A tyrosine on one of the target's strands lies at the heart of this site, where the starting nanobody meets it with an aspartate, a phenylalanine and a tyrosine of its own. The target is small ribosomal subunit protein bS16 from Heliobacterium modesticaldum. All structures and outcomes here come from computation, and none has been measured in the lab.

Target sequence: MATRIRLKRLGMKKAPFYRVVVADSRSPRDGRFIEEIGYYNPTKEPAILQIDEEKAIKWLSSGAQPSDTVKALLNKAGILDKMAEKKAQA

Starting nanobody: QVKLEESGGGLVQAGGSLRLSCAASGSISSILNMGWFRQAPGKEREFVADIFIGDGETYYADSVKGRFTIYRDNYKNTVYLQMNSLKPEDTAVYYCNAGDLSTMLRYWGQGTQVTVSS

Predicted structure:
């Protein structure tokens, strides 16, 4: 079964807040997820992007597929560069 | 460096429909998402809807789900908000906004008034 990394909006309040979550590709977008690995909070200026590096690398290394939006966020957070560094050291 | 221009506001009777448009220009290549907030007199600005440019995923405030639809054109520099089944509580100034991933800043339009009469 494929796993995905996608955004999930925190579902109430008058402001958007997005969680970065790992879920089974067959799970509904608003449904259950396996693990939260970070968040994107555009209500602050500048916006806040936090990604748990260890969790993100774990799931990406195991084949989890980020959405195009999550891939852009992971790149902004430097996670993709970190993975490239770890592979080059191996 | 991103400019947003809203249009499509106006006066409409309860139960009616309007479509808002927001055209983005300038340095738009790093825009992550575009969306709408609204602000009624005496109230805080509140989230309405959002669309992420890369994957097209959409998100809505609970108060507008099922009535409003956000979407973009084929060229991805104009975003629309189709507002159906309008209620007097939807009366507000509607602001287009865009989040830029390179700067992590949000850009805002000037706003367009929507007035829903009973």
């Amino acid at each position: 079964m494929a796993t995905r990394i996608r955004l999930k909006r925190l579902g109430m309040k008058k402001a958007p807040f997005y969680r970065v979550v790992v879920a089974d590709s067959r799970s509904p977008r608003d449904g259950r997820f396996i693990e939260e690995i970070g968040y994107y909070n555009p209500t602050k200026e500048p916006a806040i992007l936090q990604i748990d590096e260890e969790k993100a690398i774990k799931w990406l290394s195991s084949g989890a597929q980020p959405s195009d939006t999550v891939k852009a966020l992971l790149n902004k957070a430097g996670i993709l560069d970190k993975m490239a560094e770890k592979k080059a050291q191996a | 460096q991103v400019k947003l221009e809203e249009s499509g506001g106006g006066l409409v009777q309860a139960g009616g429909s309007l479509r808002l448009s927001c055209a983005a220009s300038g340095s738009i290549s790093s825009i992550l998402n575009m969306g709408w907030f609204r602000q009624a007199p005496g109230k805080e600005r509140e989230f309405v809807a959002d669309i992420f440019i890369g994957d097209g995923e959409t998100y809505y405030a609970d108060s507008v789900k099922g009535r409003f639809t956000i979407y973009r054109d084929n060229y991805k520099n104009t975003v629309y908000l189709q507002m159906n089944s309008l209620k007097p509580e939807d009366t507000a100034v509607y602001y287009c906004n865009a989040g830029d991933l390179s700067t992590m800043l949000r850009y805002w339009g000037q706003g367009t008034q929507v007035t829903v009469s009973s």

Numbering runs sequentially along each chain and follows no antibody scheme. Edits are always in the binder, and each trial is built on and compared with the best design so far, initially the starting nanobody.

## Trial 1: positions 59 and 103

Tyrosine 59 to isoleucine and threonine 103 to tryptophan make predicted affinity fall sharply. In CDR2, Tyr59 lies against target Arg9, Tyr18 and Arg29, while CDR3's Thr103 only grazes target Pro46. The variant cannot be placed reliably. Losing a flat ring beside two arginines is a plausible cost, as is the bulk of tryptophan.

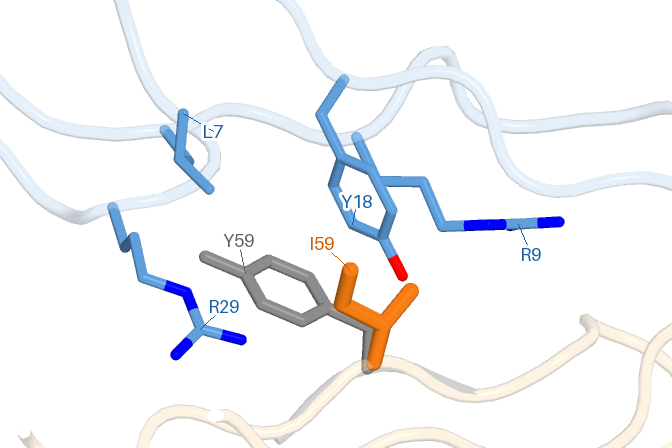
Tyrosine 59 to isoleucine overlaid on the earlier pose, with the old side chain gray, the new one orange and target Leu7, Arg9, Tyr18 and Arg29 blue. These views use one predicted model apiece and draw its polar contacts as dashes; a bond that most other predictions lack is treated as absent in the text.

## Trial 2: positions 101 and 104

Changing leucine 101 to phenylalanine and methionine 104 to leucine is predicted to destabilize the complex greatly. Both original CDR3 residues rest on target Lys76, with Leu101 also touching target Ala72 and Met104 pairing its backbone with target Ala47. No dependable pose emerges despite the conserved hydrophobicity, so shape may matter here.

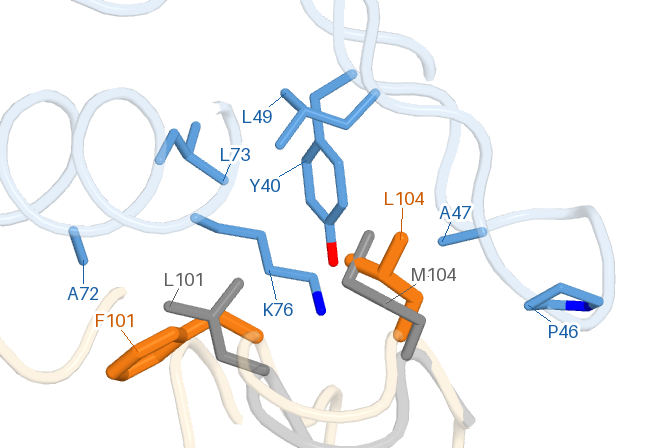
Leucine 101 to phenylalanine and methionine 104 to leucine, near target Ala47, Ala72 and Lys76.

## Trial 3: positions 55 and 105

With aspartate 55 to phenylalanine and leucine 105 to valine, predicted affinity falls. CDR2's Asp55 hydrogen-bonds to target Ser67 and Thr69, whereas the ring can only lean on target Ser67 and Asp68. In CDR3, the shorter valine loses leucine's contact with target Glu45 and Pro46. Binder Glu57 also trades its salt bridge to target Arg29 for a hydrogen bond to Thr69. Any of these losses could contribute.

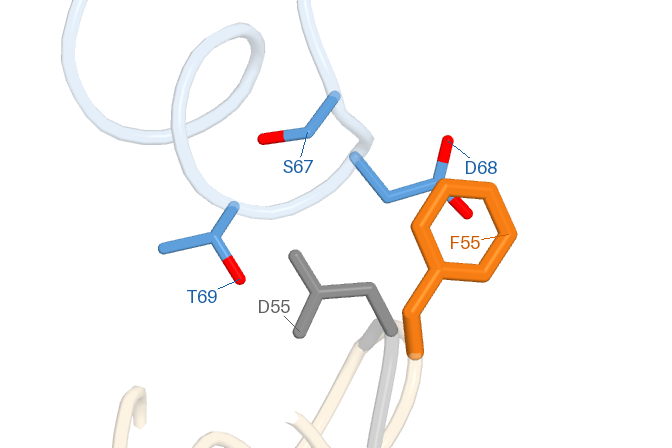
Aspartate 55 to phenylalanine beside target Ser67, Asp68 and Thr69.

## Trial 4: positions 54, 58 and 101

Glycine 54 to tyrosine, threonine 58 to arginine and leucine 101 to glutamine bring a steep fall in predicted affinity. In CDR2, Gly54 skims target Asp68 and Thr69, and Thr58 bonds to target Arg29 through its backbone. The variant's placement is uncertain. Glutamine may suit the helix at target Ala72 and Lys76 less well than leucine, but the edits cannot be separated.

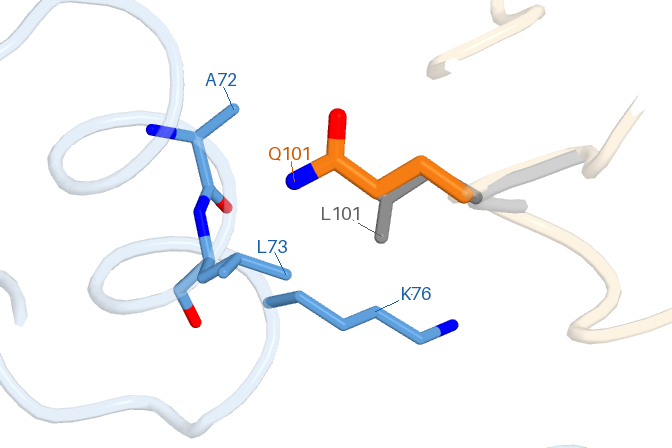
Leucine 101 to glutamine overlaid on the earlier pose, by target Ala72, Leu73 and Lys76.

## Trial 5: positions 105 and 106

Leucine 105 to arginine with arginine 106 to histidine is predicted to destabilize the complex. Arg105 forms a salt bridge with target Glu45 but gives up leucine's packing on target Pro46. Where Arg106 hardly touched the same loop, histidine hydrogen-bonds to the backbone of target Pro42 and Lys44. These gains do not explain the decline, though exposed polar bonds often add little because water competes for them.

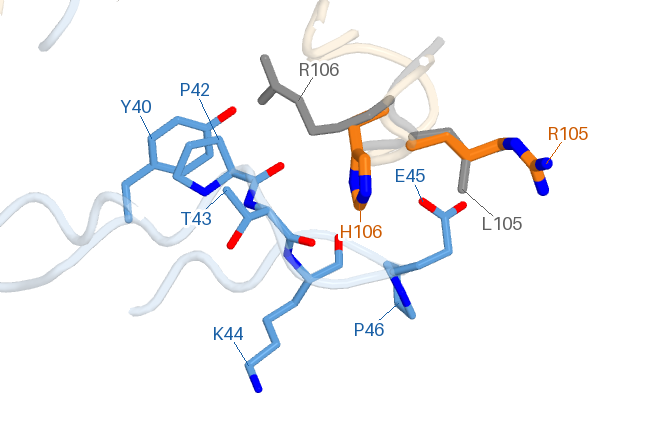
Leucine 105 to arginine and arginine 106 to histidine along target Pro42 to Pro46.

## Trial 6: positions 105 and 106

Predicted affinity also falls when leucine 105 to arginine is paired with arginine 106 to asparagine. Asn106 bonds to the backbone of target Pro42 and Lys44, but Arg105 makes no lasting contact, and binder Tyr59 loses its packing on target Arg29. Lost packing may outweigh the new bonds.

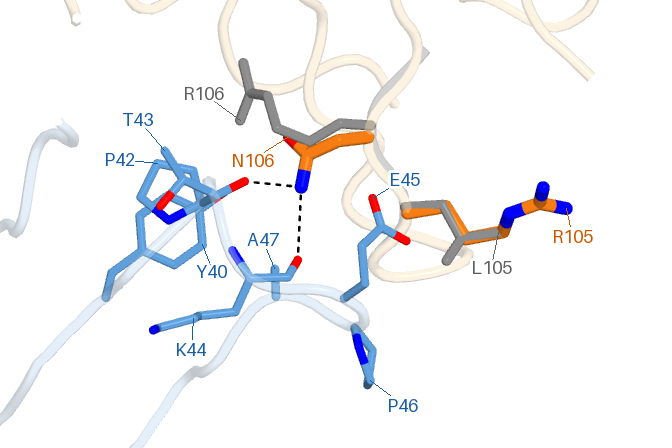
Leucine 105 to arginine and arginine 106 to asparagine near target Pro42, Lys44, Glu45 and Pro46.

## Trial 7: positions 50, 52 and 105

Aspartate 50 to arginine, phenylalanine 52 to tyrosine and leucine 105 to tryptophan are predicted to destabilize the complex severely. In CDR2, Asp50 hydrogen-bonds to target Tyr18, and Phe52 sits against target Leu7, Tyr18 and Thr69. The variant finds no convincing pose. Every edit adds bulk and one reverses a charge, so crowding or mismatched chemistry could be responsible.

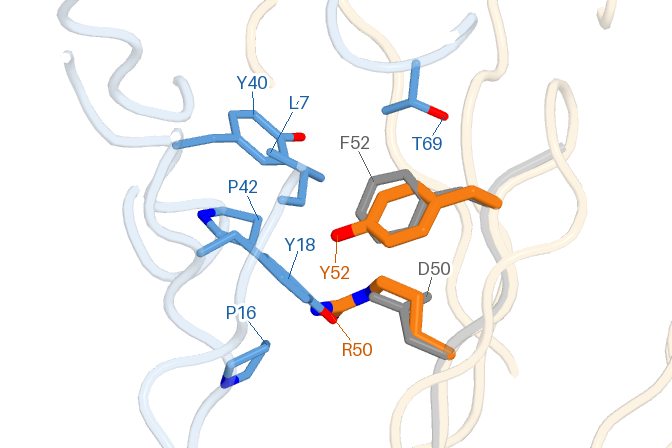
Aspartate 50 to arginine and phenylalanine 52 to tyrosine overlaid on the earlier pose, near target Leu7, Tyr18 and Thr69.

## Trial 8: positions 33 and 50

Asparagine 33 to tyrosine and aspartate 50 to glutamate leave predicted affinity about level, and neither is kept. Glu50 preserves the hydrogen bond to target Tyr18. In CDR1, Tyr33 covers target Tyr40 and Pro42, where asparagine only brushed Tyr40. The binder's framework residues Glu46 and Phe47 lose contacts with target Lys14, perhaps cancelling the gain.

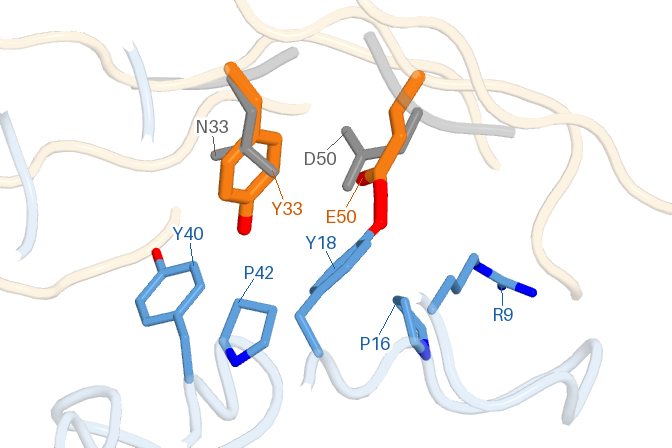
Asparagine 33 to tyrosine and aspartate 50 to glutamate, with target Tyr18, Tyr40 and Pro42.

## Trial 9: positions 52 and 105

After phenylalanine 52 to asparagine and leucine 105 to phenylalanine, predicted affinity falls a long way. There is no trustworthy pose to inspect. A small amide probably cannot replace the ring against target Leu7 and Tyr18, although the larger side chain by target Pro46 could also interfere.

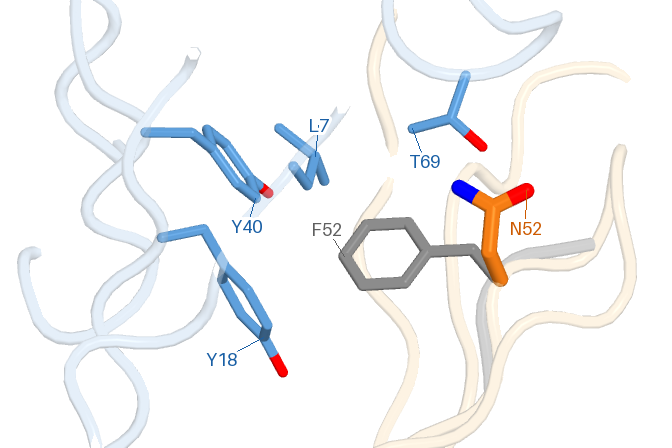
Phenylalanine 52 to asparagine overlaid on the earlier pose, by target Leu7, Tyr18, Tyr40 and Thr69.

## Trial 10: positions 53 and 99

Isoleucine 53 to valine and glycine 99 to valine make predicted affinity rise, and this variant becomes the best design so far. CDR2 position 53 has no stable target contact before or after. In CDR3, Val99 lightly touches target Tyr40, Pro42 and Ala47, which glycine did not. Target Tyr40 gains a hydrogen bond from binder Asn33 and packing from binder Phe52 and Met104. The benefit may be indirect, with the loops settling around that ring.

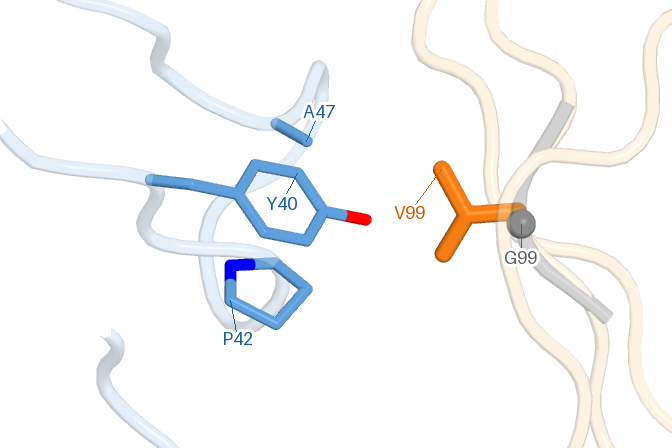
Glycine 99 to valine facing target Tyr40, Pro42 and Ala47.

## Trial 11: positions 52, 54 and 103

Phenylalanine 52 to tryptophan, glycine 54 to aspartate and threonine 103 to tryptophan are predicted to destabilize the complex heavily. The modelled pose is unreliable. Tryptophan may be too large for the space Phe52 fills between target Leu7, Tyr18, Tyr40 and Thr69, and Asp54 would bring like charge near target Asp68. Trp103 also featured in trial 1, so it too is suspect.

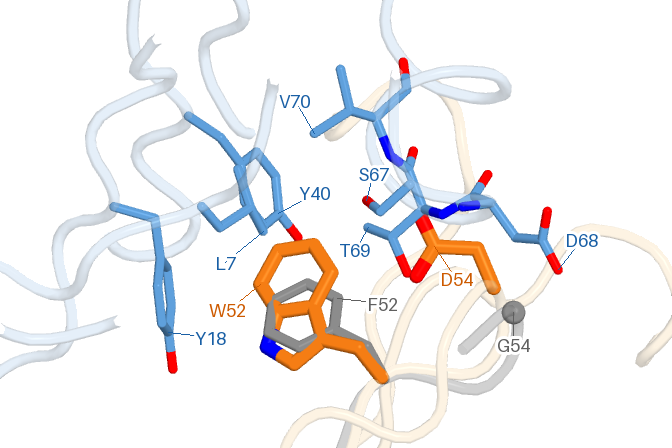
Phenylalanine 52 to tryptophan and glycine 54 to aspartate overlaid on the earlier pose, near target Tyr18, Tyr40 and Asp68.

## Trial 12: positions 52, 59 and 101

A large fall in predicted affinity follows phenylalanine 52 to histidine, tyrosine 59 to methionine and leucine 101 to arginine. The binder adopts a different pose. His52 meets target Arg9 and Tyr18, Met59 moves to target Pro16, and Arg101 leaves target Ala72 and Lys76 to graze Thr69. The original side chains probably help fix the binder's orientation.

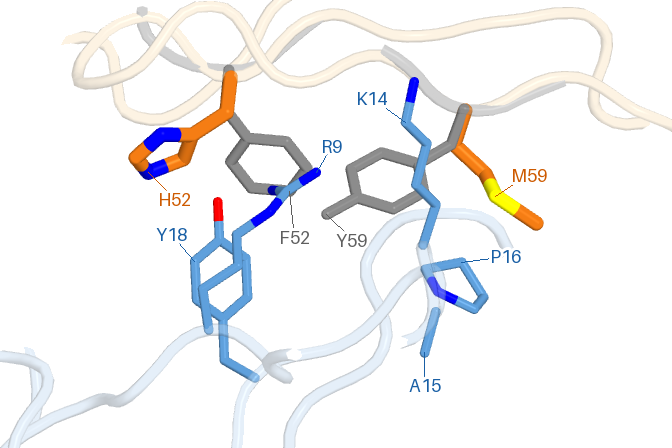
Tyrosine 59 to methionine and phenylalanine 52 to histidine by target Arg9, Pro16 and Tyr18, with the earlier binder overlaid on the variant's pose.

## Trial 13: positions 52, 54 and 101

With phenylalanine 52 to leucine, glycine 54 to serine and leucine 101 to aspartate, predicted affinity falls drastically. No clear binding arrangement is found. Leucine lacks a flat face for the target's tyrosines, and aspartate, though opposite in charge to target Lys76, would supply little of Leu101's nonpolar packing.

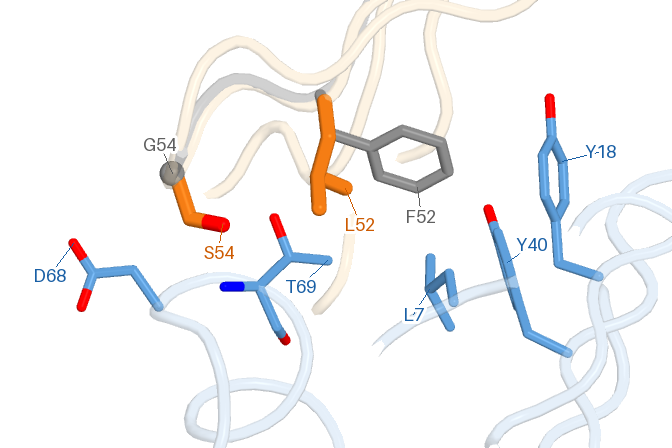
Phenylalanine 52 to leucine and glycine 54 to serine overlaid on the earlier pose, near target Tyr18, Tyr40, Asp68 and Thr69.

## Trial 14: positions 52, 99 and 101

The combination of phenylalanine 52 to isoleucine, valine 99 to leucine and leucine 101 to lysine is predicted to destabilize the complex greatly. Again the pose is undetermined. The edits remove the ring beside target Tyr18, add bulk near target Tyr40 and put a positive charge by target Lys76, and any of these might be costly.

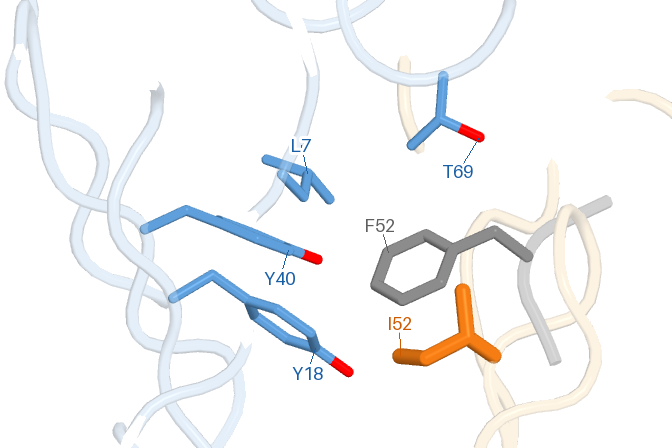
Phenylalanine 52 to isoleucine among target Leu7, Tyr18, Tyr40 and Thr69.

## Trial 15: positions 52, 54 and 99

Predicted affinity falls steeply with phenylalanine 52 to threonine, glycine 54 to asparagine and valine 99 to isoleucine. Thr52 only brushes target Arg9, Asn54 has no steady partner, and Ile99 rests on target Pro42. The binder slides, and its Leu32 and Asn33 move from target Tyr40 to Tyr18, possibly into room left by the missing ring.

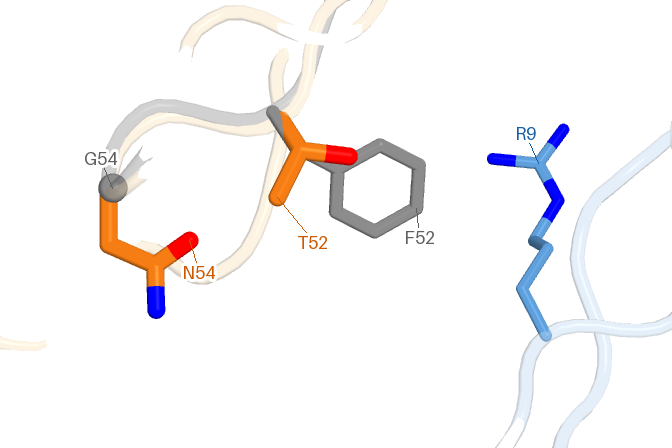
Phenylalanine 52 to threonine and glycine 54 to asparagine with target Arg9, the earlier binder overlaid on the variant's pose.

## Trial 16: positions 33 and 54

Asparagine 33 to valine together with glycine 54 to alanine is predicted to stabilize the complex, and both edits are carried forward. Val33 loses the hydrogen bond to target Tyr40 and scarcely touches it. Ala54 packs against target Asp68, which glycine only skimmed, and binder Asp55 joins it there. Binder Leu105 and Arg106 also gain contacts with target Glu45. A closer fit to the helix may outweigh the lost bond.

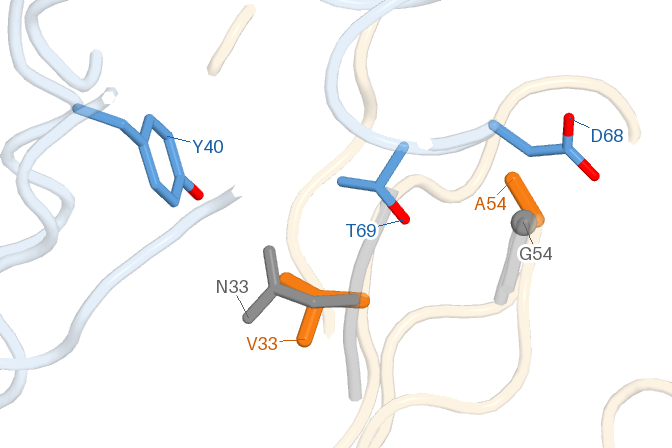
Asparagine 33 to valine and glycine 54 to alanine, with target Tyr40, Asp68 and Thr69.

## Trial 17: positions 54, 58 and 106

Predicted affinity rises with alanine 54 to phenylalanine, threonine 58 to lysine and arginine 106 to threonine, giving a new best design so far. Phe54 extends along the helix from target Asp68 to Ala72. Lys58 retains the backbone bond to target Arg29. Thr106 gives up arginine's bond to the backbone of target Pro42, but adds a side-chain hydrogen bond to target Glu45 alongside the existing backbone one. Either the broader packing or this bond could account for the gain.

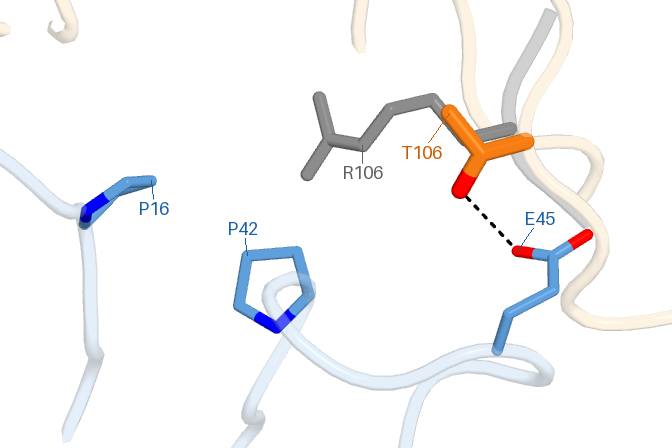
Arginine 106 to threonine, with target Pro16, Pro42 and Glu45.

## Trial 18: positions 28, 105 and 106

Isoleucine 28 to threonine, leucine 105 to arginine and threonine 106 to asparagine leave predicted affinity essentially unchanged, and they are not adopted. CDR1 position 28 stays without a stable contact. Arg105 swaps packing for a salt bridge with target Glu45, and Asn106 adds bonds to the backbone of target Pro42 and Lys44, while binder Leu101 loses its backbone bond to target Lys76. The last two edits lowered predicted affinity in trial 6, so their effect appears to depend on context.

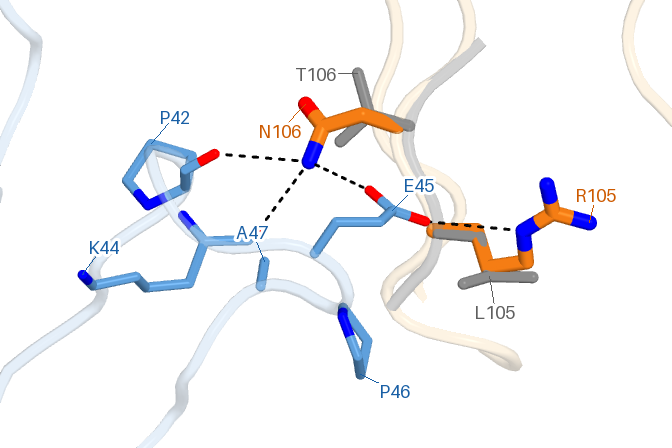
Leucine 105 to arginine and threonine 106 to asparagine beside target Pro42, Lys44, Glu45 and Pro46.

## Trial 19: positions 50, 52 and 54

Aspartate 50 to glutamate, phenylalanine 52 to tyrosine and phenylalanine 54 to isoleucine are predicted to destabilize the complex severely. The variant has no credible pose. Glu50 was tolerated in trial 8, which points tentatively to the other edits: an added hydroxyl near target Leu7 and Tyr18, or a branched side chain replacing the ring on target Asp68 and Ala72.

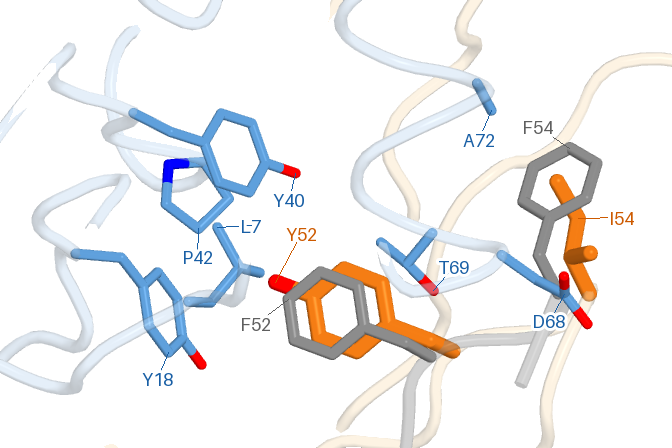
Phenylalanine 52 to tyrosine and phenylalanine 54 to isoleucine overlaid on the earlier pose, near target Tyr18, Tyr40, Asp68 and Ala72.

## The resulting design

The overall best comes from trial 17. It differs from the start by Val33, Val53, Phe54, Lys58, Val99 and Thr106, and has a confidently modelled interface with much higher predicted affinity.

Final nanobody: QVKLEESGGGLVQAGGSLRLSCAASGSISSILVMGWFRQAPGKEREFVADIFVFDGEKYYADSVKGRFTIYRDNYKNTVYLQMNSLKPEDTAVYYCNAVDLSTMLTYWGQGTQVTVSS

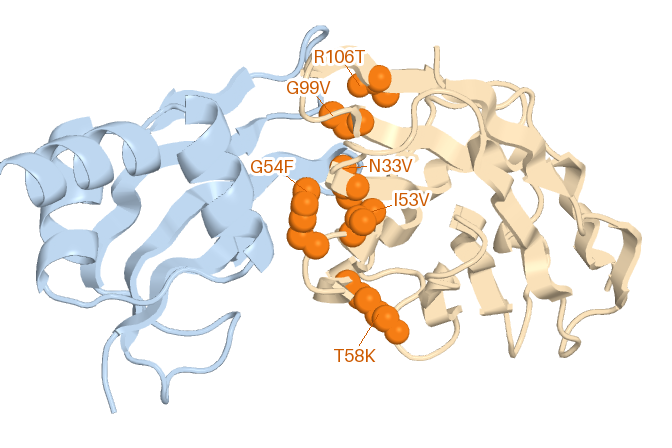
The whole final complex, with the target pale blue, the binder pale orange and side chains that differ from the start as orange spheres.

## What this target wants

The predictions favor keeping binder Phe52 against target Leu7, Tyr18, Tyr40 and Thr69, binder Tyr59 against target Arg9, Tyr18 and Arg29, and binder Leu101 on target Ala72 and Lys76. Every variant replacing one of these fares far worse, although each carries other edits too.

Around this core, the modelled interface uses acidic binder side chains at 50 for target Tyr18, at 55 for target Ser67 and Thr69, and at 57 for target Arg29. Binder Leu32 and Met104 cover target Tyr40, Leu105 covers target Pro46, and the framework's Phe37 and Phe47 rest on target Pro16.

The predicted gains come at the margins, always in combination: valines at binder positions 33, 53 and 99, alanine and then phenylalanine at 54 against the target helix, and threonine at 106 beside target Glu45. Position 58 binds through its backbone and accepts lysine.

The predictions argue against polar or charged replacements for the binder's hydrophobic core, and against even similar substitutes at 52 and 101. Tryptophan at 103 and aromatics at 105 appear only in poor variants. Trading packing for extra polar bonds to the target loop around Glu45 brings no predicted benefit.